Nanobody design against a Brachyspira DUF5678 domain-containing protein

The target was a DUF5678 domain-containing protein from Brachyspira, possibly a single domain of it.

Target sequence: MFEVENKFYEEHIKEFREKYLGKHIVIKGNELKGIYNSDEEAINESIKTMELGTFAVKIVSSNDEDTNWRFYSRVNF

Starting nanobody, numbered sequentially along the chain: QVQLQESGGGLVQAGGSLRLSCAVSGSTDNILIVGWYRQAPGKQREFVASITSSGTTNYRDSVKGRFTISRDNAKNTVYLQMNSLKPEDTAVYYCNAITRGPYRGGILAQYWGQGTQVTVSS

Computed backbone of the complex, before any changes:
């Protein structure tokens, strides 16, 4: 689940930590889609152009064991 | 769990106005964003407008200046005021809520209403 986005982040992790430490970044496929100051902002801007469940939000931190990934799931009733 | 009930759709002439309502009930404390989407026949569902729990709004470019999203927290209702309606606004309009899930690592959940038809005649 989001394996491509995870690999993309790891390939660029030094750059992301240098430029975007503490930011909430949006990744879809092999692309950095945006850089934001909160999960709400990241999600709210991304849903303008991308379908729910197709992008990942990551908080860039100095620690890889952080709970900083966000992923959508669909719940229908 | 969250339940959404849309209302306010109908038939209107071009240039007219409608106000859609989305009544939100259930476990509302974790709602991050409420939004409106629309789907015309034969087309993919598209984003229209959203409002965050902090009150920040966003709009699809083609509706900016014509549509306004707002929230009445006392009634747990989100509104879409649609002015200067055009035939291309004809669609089923859906309310959507994005919630923070209980799981560590931030899996979000989303909920959809049943939709309300808006038809704009020339």
């Amino acid at each position: 689940m989001f394996e491509v986005e995870n690999k993309f982040y790891e390939e660029h992790i030094k750059e992301f930590r240098e430029k975007y430490l503490g930011k909430h970044i949006v990744i879809k496929g092999n692309e950095l889609k945006g850089i934001y100051n909160s999960d709400e902002e990241a999600i709210n801007e991304s849903i303008k152009t991308m379908e729910l469940g197709t992008f990942a939000v990551k908080i860039v931190s100095s620690n890889d064991e952080d709970t900083n990934w966000r992923f959508y799931s669909r719940v229908n009733f | 769990q969250v339940q959404l009930q849309e209302s306010g759709g109908g038939l209107v002439q071009a240039g007219g106005s409608l106000r859609l309502s989305c009544a939100v009930s259930g476990s509302t404390d974790n709602i991050l964003i409420v939004g409106w989407y629309r789907q015309a026949p034969g087309k993919q569902r598209e984003f229209v407008a959203s409002i965050t729990s902090s009150g920040t709004t966003n709009y699809r470019d083609s509706v900016k200046g014509r549509f306004t999203i707002s929230r009445d927290n006392a009634k747990n209702t989100v509104y879409l005021q649609m002015n200067s309606l055009k035939p291309e606004d004809t669609a089923v309009y859906y309310c959507n809520a994005i919630t923070r899930g209980p799981y560590r690592g931030g899996i979000l959940a989303q909920y959809w209403g049943q939709g309300t038809q808006v038809t704009v005649s020339s």

All structures and binding outcomes described here were computed rather than measured.

The first trial made the replacement Ala109Asn in the binder's CDR3, where alanine only grazed the target's Ser73 and Val75. It was predicted to render the binder far stickier, and the variant became the incumbent. Asn109 formed a hydrogen bond to Ser73, and binder Ser54 gained one to target Glu40. An amide can pair with a hydroxyl where a methyl cannot, which may have helped seat the loop.

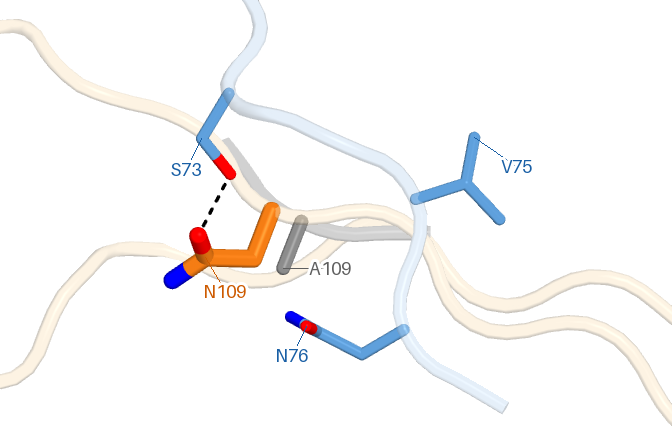
Ala109Asn beside target Ser73, Val75 and Asn76, with the old side chain gray, the new one orange and target residues blue. Each close-up shows one of several predicted models, with close polar atoms joined by dashes; the text counts only contacts that most of the models share.

The second trial combined Ile107Val and Leu108Ile in CDR3. Ile107 rested on target Ser73, while Leu108 lay against Ile43, Arg70 and Tyr72 and made backbone hydrogen bonds with Phe71 and Ser73. The computed verdict was strongly destabilizing for binding. Val107 moved to Arg74, the backbone pairing at 108 switched to Tyr72, and binder Ser54 lost its bond to Glu40. The loop seemed to have slipped along the target's strand, though neither replacement could be blamed individually.

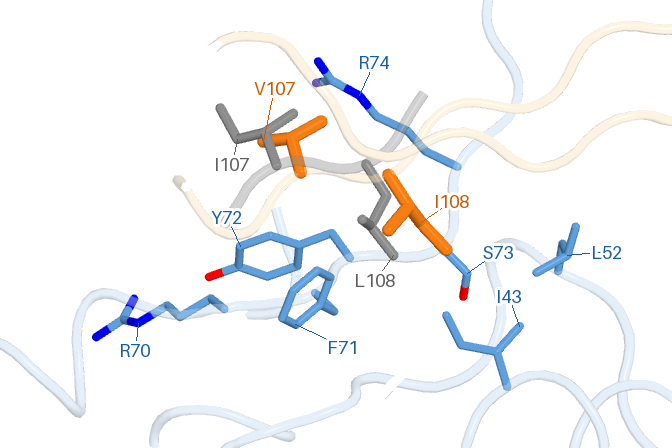
Leu108Ile and Ile107Val with target Ile43 and the stretch from Arg70 to Arg74.

The third trial paired Ile107Val with Ile33Val in CDR1. Ile33 contacted Ile43 and Asn44 on the target's helix, and Ile107 contacted Ser73. Predicted affinity improved, and this variant, which retained Asn109, became the incumbent. Val33 kept only Ile43, Val107 stayed on Ser73, and binder Ile98 gained contact with Ile43. Smaller side chains may have let the binder settle closer, but the credit could not be divided. The hydrogen bonds from binder Ser54 and Asn109 disappeared, so neither seemed essential.

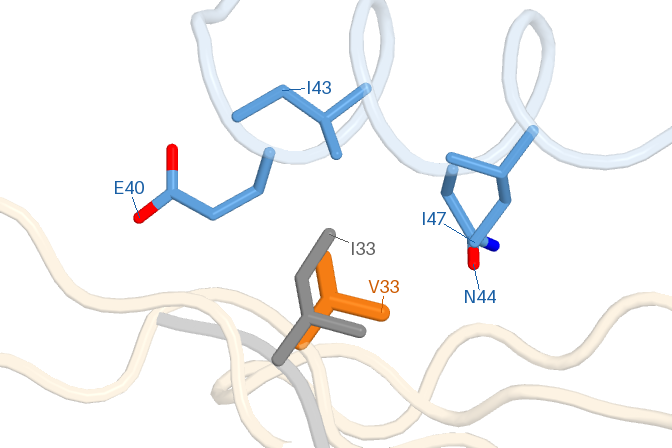
Ile33Val with target Glu40, Ile43, Asn44 and Ile47.

The fourth trial tested Asn58Gln in CDR2. Asn58 hydrogen-bonded to target Glu45 and the backbone of Asn44, and lay against Asn44 and Lys48. Relative to the incumbent, the replacement made a far poorer predicted binder. No reliable binding arrangement emerged. Glutamine carries the same amide one carbon farther out, which suggested that this polar site depended on exact reach.

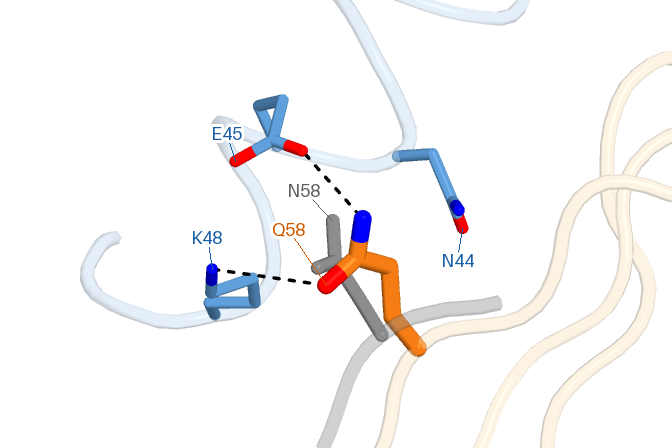
Asn58Gln with target Asn44, Glu45 and Lys48.

The fifth trial introduced Ser50Ile in CDR2 and Ile98Phe in CDR3. Ser50 hydrogen-bonded to target Asn44, and Ile98 sat against Ile43 and Leu52. The pair was predicted to leave the binder much less sticky, and the complex could not be modelled with confidence. Isoleucine removed a hydroxyl and phenylalanine added a rigid ring, so lost bonding, crowding or both could have been responsible.

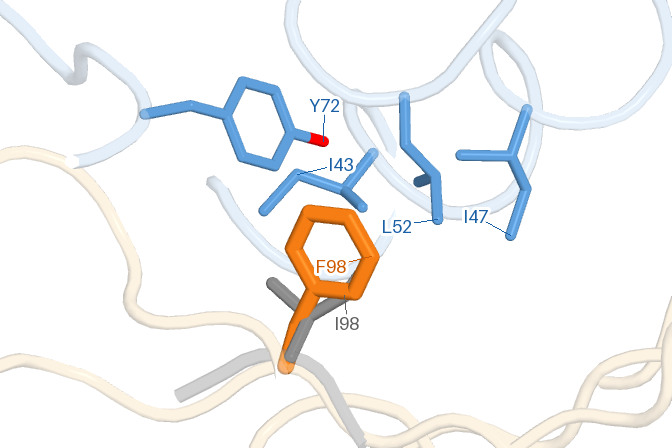
Ile98Phe, laid onto the earlier design's pose, with target Ile43, Ile47, Leu52 and Tyr72.

The sixth trial made the replacement Asn96Leu at the base of CDR3, where asparagine was in marginal contact with target Leu52. The prediction was a large destabilization of binding. Leu96 did settle against Leu52, and binder Ile98 reached Ile47, but the framework residues Tyr37 and Trp112 lost their hold on Leu52. The new hydrophobic contact apparently displaced a better aromatic setting for that leucine.

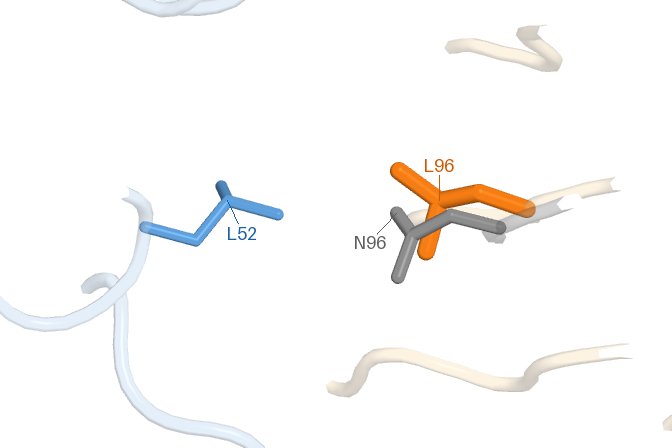
Asn96Leu with target Leu52.

The seventh trial combined Thr52Ser in CDR2 with Leu108Ile. Binder Thr52 spanned target Glu40 and Asn44, while Leu108 contacted Ile43 and Arg70 through Tyr72 and paired with the backbone of Phe71 and Ser73. Computed affinity fell far below the incumbent's. Ser52 kept only Asn44, and Ile108 kept Ile43 and Phe71 without the backbone pairing. Both the helix and the strand seemed less firmly held, leaving either replacement a plausible cause.

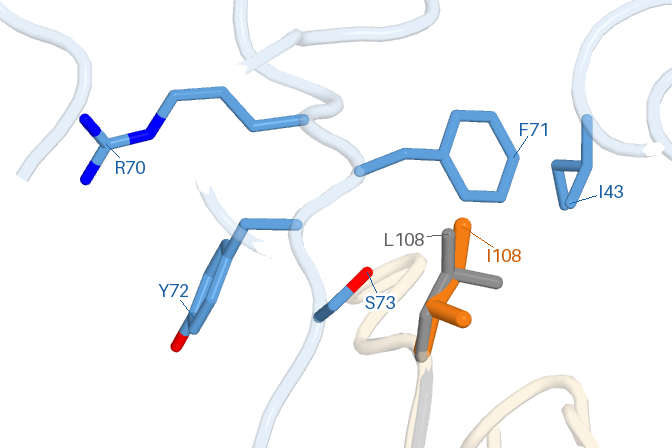
Leu108Ile with target Ile43, Arg70, Phe71, Tyr72 and Ser73.

The eighth trial tested Gln110Ala in CDR3, where glutamine leaned on target Leu52. The result was expected to be a poorer binder than the incumbent. Ala110 merely brushed Ser73 and Arg74, and binder Val107 came away from Ser73. Glutamine's methylene groups probably helped cover Leu52, which alanine was too short to reach.

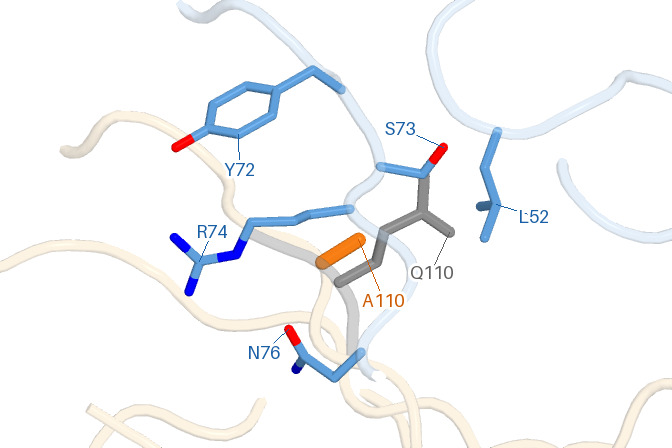
Gln110Ala with target Leu52, Tyr72, Ser73, Arg74 and Asn76.

The ninth trial made Leu108Ile alone, at the residue that bridged target Ile43 and the strand from Arg70 to Tyr72. It rendered the binder far less sticky in the prediction. Ile108 still touched Ile43, Phe71 and Tyr72, but lost Arg70 and the backbone bonds to Phe71 and Ser73. Binder Tyr37 and Trp112 also left target Leu52. Isoleucine branches next to the backbone, and that shape probably made it hard to fit the helix and pair with the strand at once.

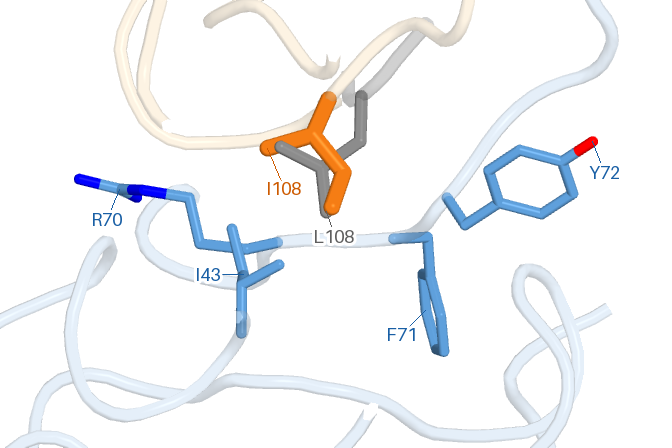
Leu108Ile with target Ile43, Arg70, Phe71 and Tyr72.

The tenth trial tested Ser50Asp, replacing the binder hydroxyl that bonded to target Asn44. The modelled effect on binding was severely destabilizing, with no trustworthy pose to inspect. Aspartate is larger than serine, cannot ordinarily donate a side-chain hydrogen bond, and would bring negative charge toward a helix bearing Glu40 and Glu45. Together with the earlier isoleucine variant, this suggested a need for a small, neutral, polar residue.

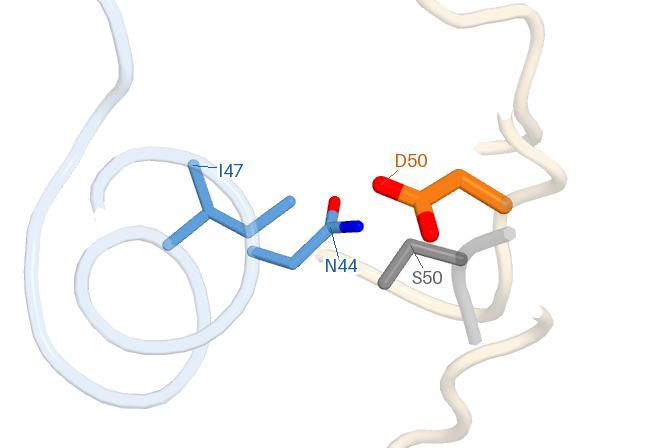
Ser50Asp with target Asn44 and Ile47.

The eleventh trial made Thr52Ser alone, where the binder's threonine lay across target Glu40 and Asn44. Predicted affinity declined sharply from the incumbent's. Ser52 touched only Asn44, while binder Arg100 lost its salt bridge to Asp39 and Val107 left Ser73. Threonine's methyl group probably filled space against the helix and held the hydroxyl in position, with effects that reached CDR3.

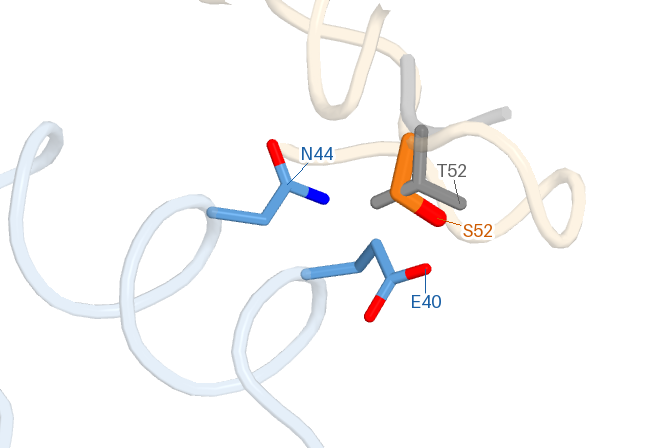
Thr52Ser with target Glu40 and Asn44.

The twelfth trial joined Thr52Ser and Gln110Ala, changing the binder's contacts with Glu40 and Asn44 on the target's helix and with its loop residue Leu52. Compared with the incumbent, this made a much poorer binder in the model. The pose shifted, and Ala110 only skimmed Val75. Binder Ser52 and Ser54 bonded to Glu40, and Asn58 to Lys48, but Ser50 and Asn58 lost their bonds to Asn44. The new hydrogen bonds apparently did not make up for the old ones.

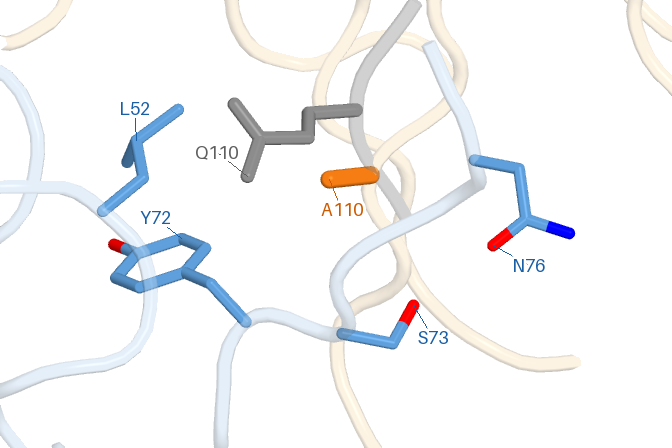
Gln110Ala with target Leu52, Tyr72, Ser73 and Asn76.

The thirteenth trial combined Leu108Ile and Gln110Ala. Leu108 joined the target's Ile43 to its strand, and Gln110 covered its Leu52. The variant was predicted to be less sticky than the incumbent. Ile108 again lacked the backbone pairing, Ala110 lay loosely near Val75 and Asn76, and binder Tyr37 left Leu52. The decline was milder than with Leu108Ile alone, a difference the contacts did not clearly explain.

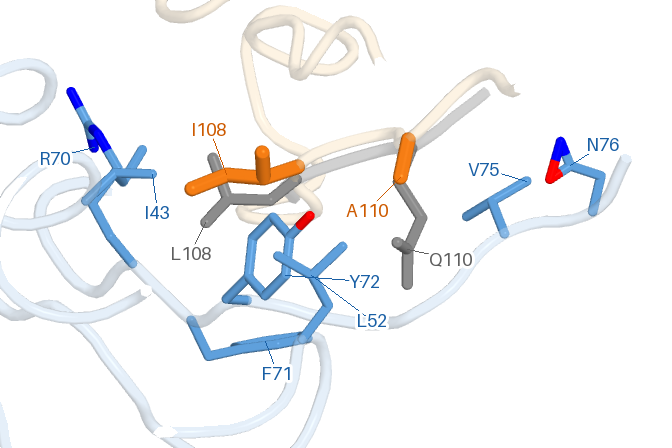
Leu108Ile and Gln110Ala with target Ile43, Leu52, Arg70, Phe71, Tyr72, Val75 and Asn76.

The fourteenth trial paired Thr57Pro in CDR2 with Leu108Ile. Binder Thr57 hardly met target Asn44, whereas Leu108 engaged both Ile43 and the strand. The computed verdict was destabilizing for binding. Pro57 remained peripheral. This time Ile108 preserved the backbone bonds to Phe71 and Ser73 but gave up Ile43, which again suggested that isoleucine could not satisfy helix and strand together. Proline's own contribution was not isolated.

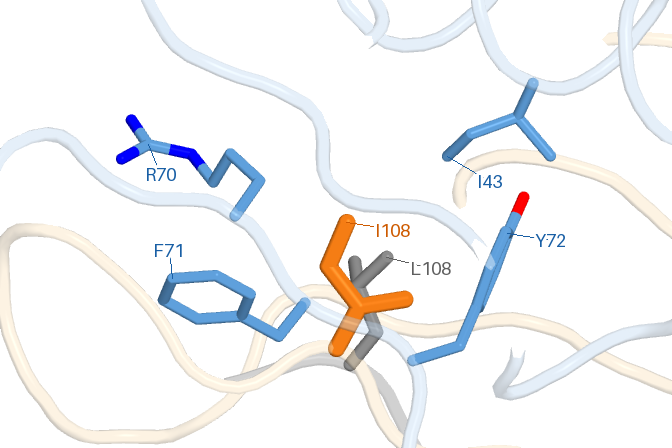
Leu108Ile with target Ile43, Arg70, Phe71 and Tyr72.

The fifteenth trial combined Thr57Pro with Gly105Lys in CDR3. The old residues made only glancing contact, Thr57 with target Asn44 and Gly105 with Thr67. Expected affinity dropped below the incumbent's. Pro57 stayed marginal, Lys105 came near Asp66 and Trp69 without forming a salt bridge, and binder Val107 lost Ser73. Both replacements restrict the backbone, which may have mattered, but the contacts offered little explanation.

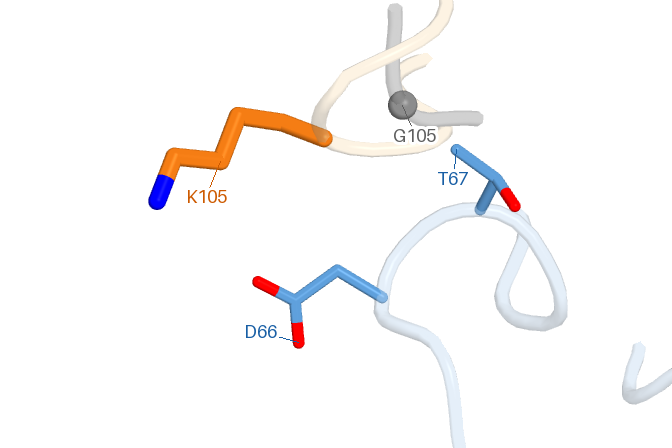
Gly105Lys with target Asp66 and Thr67.

The sixteenth trial introduced Ser53Thr in CDR2 and Ile98Glu in CDR3. Ser53 sat at the fringe of target Glu40, and Ile98 lay against Ile43 and Leu52. The pair made a far weaker predicted binder than the incumbent, and no dependable complex was obtained. Burying a carboxylate between hydrophobic side chains is costly, so Ile98Glu was the likelier cause, although it was not tested separately.

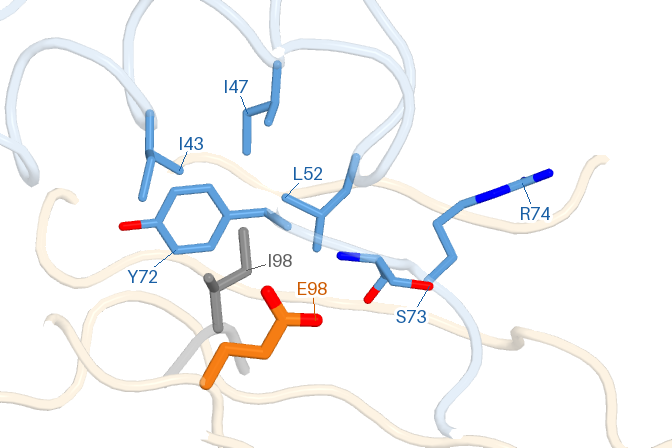
Ile98Glu with target Ile43, Ile47, Leu52, Tyr72, Ser73 and Arg74.

The seventeenth trial tested Leu32Trp in CDR1, where leucine rested on target Glu40 and Ile43. It was computed to make the binder much less sticky. Trp32 kept those contacts and extended to Asp39 and Arg70, but binder Arg100 lost its salt bridge to Asp39, Tyr37 left Leu52 and Val107 left Ser73. The bulky ring probably intruded where CDR3 met the target, so broader contact at this position came at a cost elsewhere.

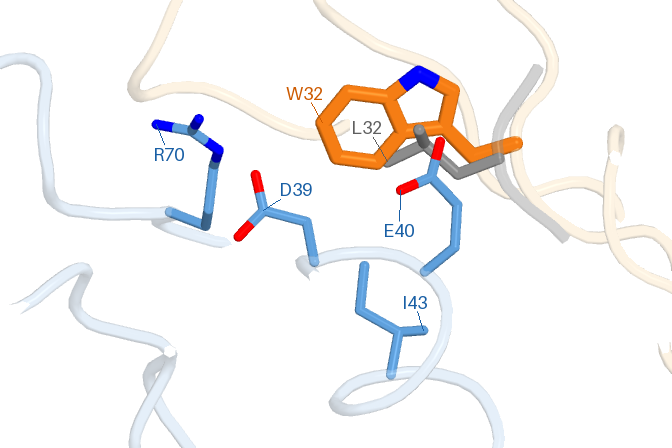
Leu32Trp with target Asp39, Glu40, Ile43 and Arg70.

The eighteenth trial made the replacement Leu108Phe, at the binder leucine that touched target Ile43 and ran alongside Arg70 through Ser73. The prediction was destabilizing for binding. Phe108 contacted Asp39, Ile43 and Val57 of the target instead, abandoning the strand and its backbone bonds. Like isoleucine, phenylalanine supplied hydrophobic surface but apparently lacked the shape to bridge both parts of the site.

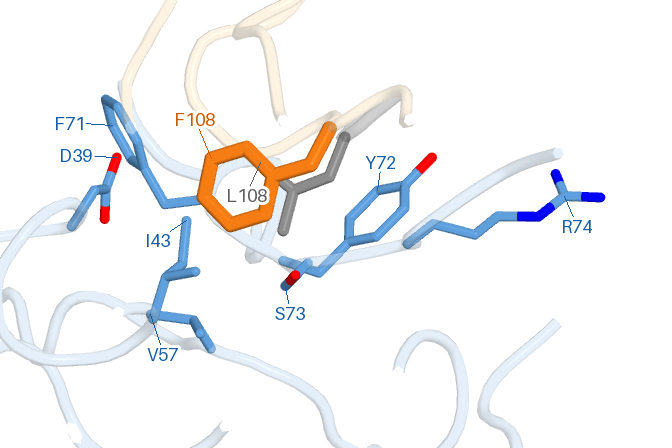
Leu108Phe with target Asp39, Ile43, Val57 and Phe71 through Arg74.

The nineteenth trial combined Thr52Ser with Gly105Arg. Binder Thr52 covered target Glu40 and Asn44, and Gly105 lightly touched Thr67. Modelled affinity showed a large decline from the incumbent. Ser52 bonded to Glu40 but left Asn44, and Arg105 formed a salt bridge with Glu65, while binder Leu108 lost its backbone bonds to Phe71 and Ser73. Thr52Ser alone had been enough for a large predicted loss, so the arginine's effect was unclear, beyond the fact that its salt bridge brought no rescue.

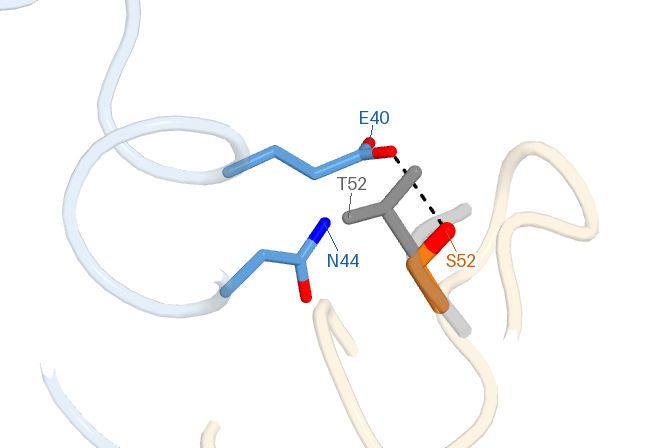
Thr52Ser with target Glu40 and Asn44.

The best design overall came from the third trial and carried Ile33Val, Ile107Val and Ala109Asn. It was predicted to bind far better than the starting nanobody, although confidence in its modelled interface was only moderate.

Final sequence: QVQLQESGGGLVQAGGSLRLSCAVSGSTDNILVVGWYRQAPGKQREFVASITSSGTTNYRDSVKGRFTISRDNAKNTVYLQMNSLKPEDTAVYYCNAITRGPYRGGVLNQYWGQGTQVTVSS

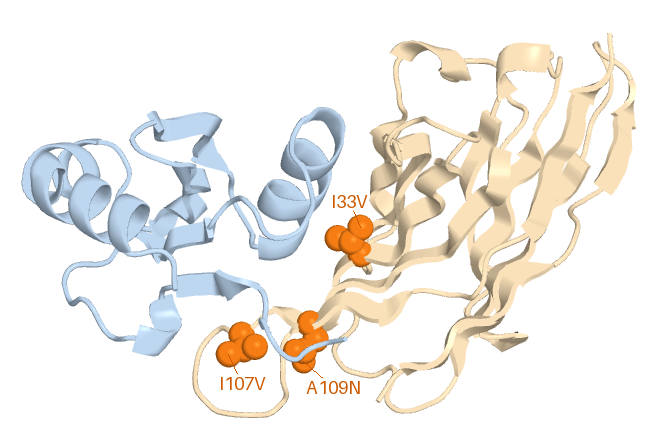
The final complex, with the target pale blue, the binder pale orange and the side chains that differ from the start as orange spheres.

The predictions favored a binder that held the target's helix, its strand and its Leu52 loop together. Along the helix, they favored compact polar residues of exact size: binder Ser50 bonding to Asn44, Thr52 spanning Glu40 and Asn44, and Asn58 reaching Glu45 and the Asn44 backbone. Target Ile43 was best served by moderate aliphatic side chains, namely Leu32, Val33, Ile98 and Leu108, while binder Arg100 paired with Asp39 and Phe47 lay on Ile47 and Lys48.

At the strand, the predictions favored leucine at binder position 108, which touched Ile43 while pairing with the backbone of Phe71 and Ser73. Asparagine was preferred to alanine at 109, even though its hydrogen bond did not persist, and the valines at 33 and 107 were supported only as a pair. Target Leu52 was best covered by binder Tyr37, Ile98, Gln110 and Trp112.

The predictions disfavored aspartate at binder position 50, a shorter side chain at 52 or 110, a longer one at 58, tryptophan at 32, leucine at 96, and isoleucine or phenylalanine at 108. Aromatic or acidic residues at 98, proline at 57 and basic residues at 105 appeared only in combinations, all with lower predicted affinity. New contacts were generally a poor trade when they disturbed the bonds to target Asn44, the strand pairing or the cover over target Leu52.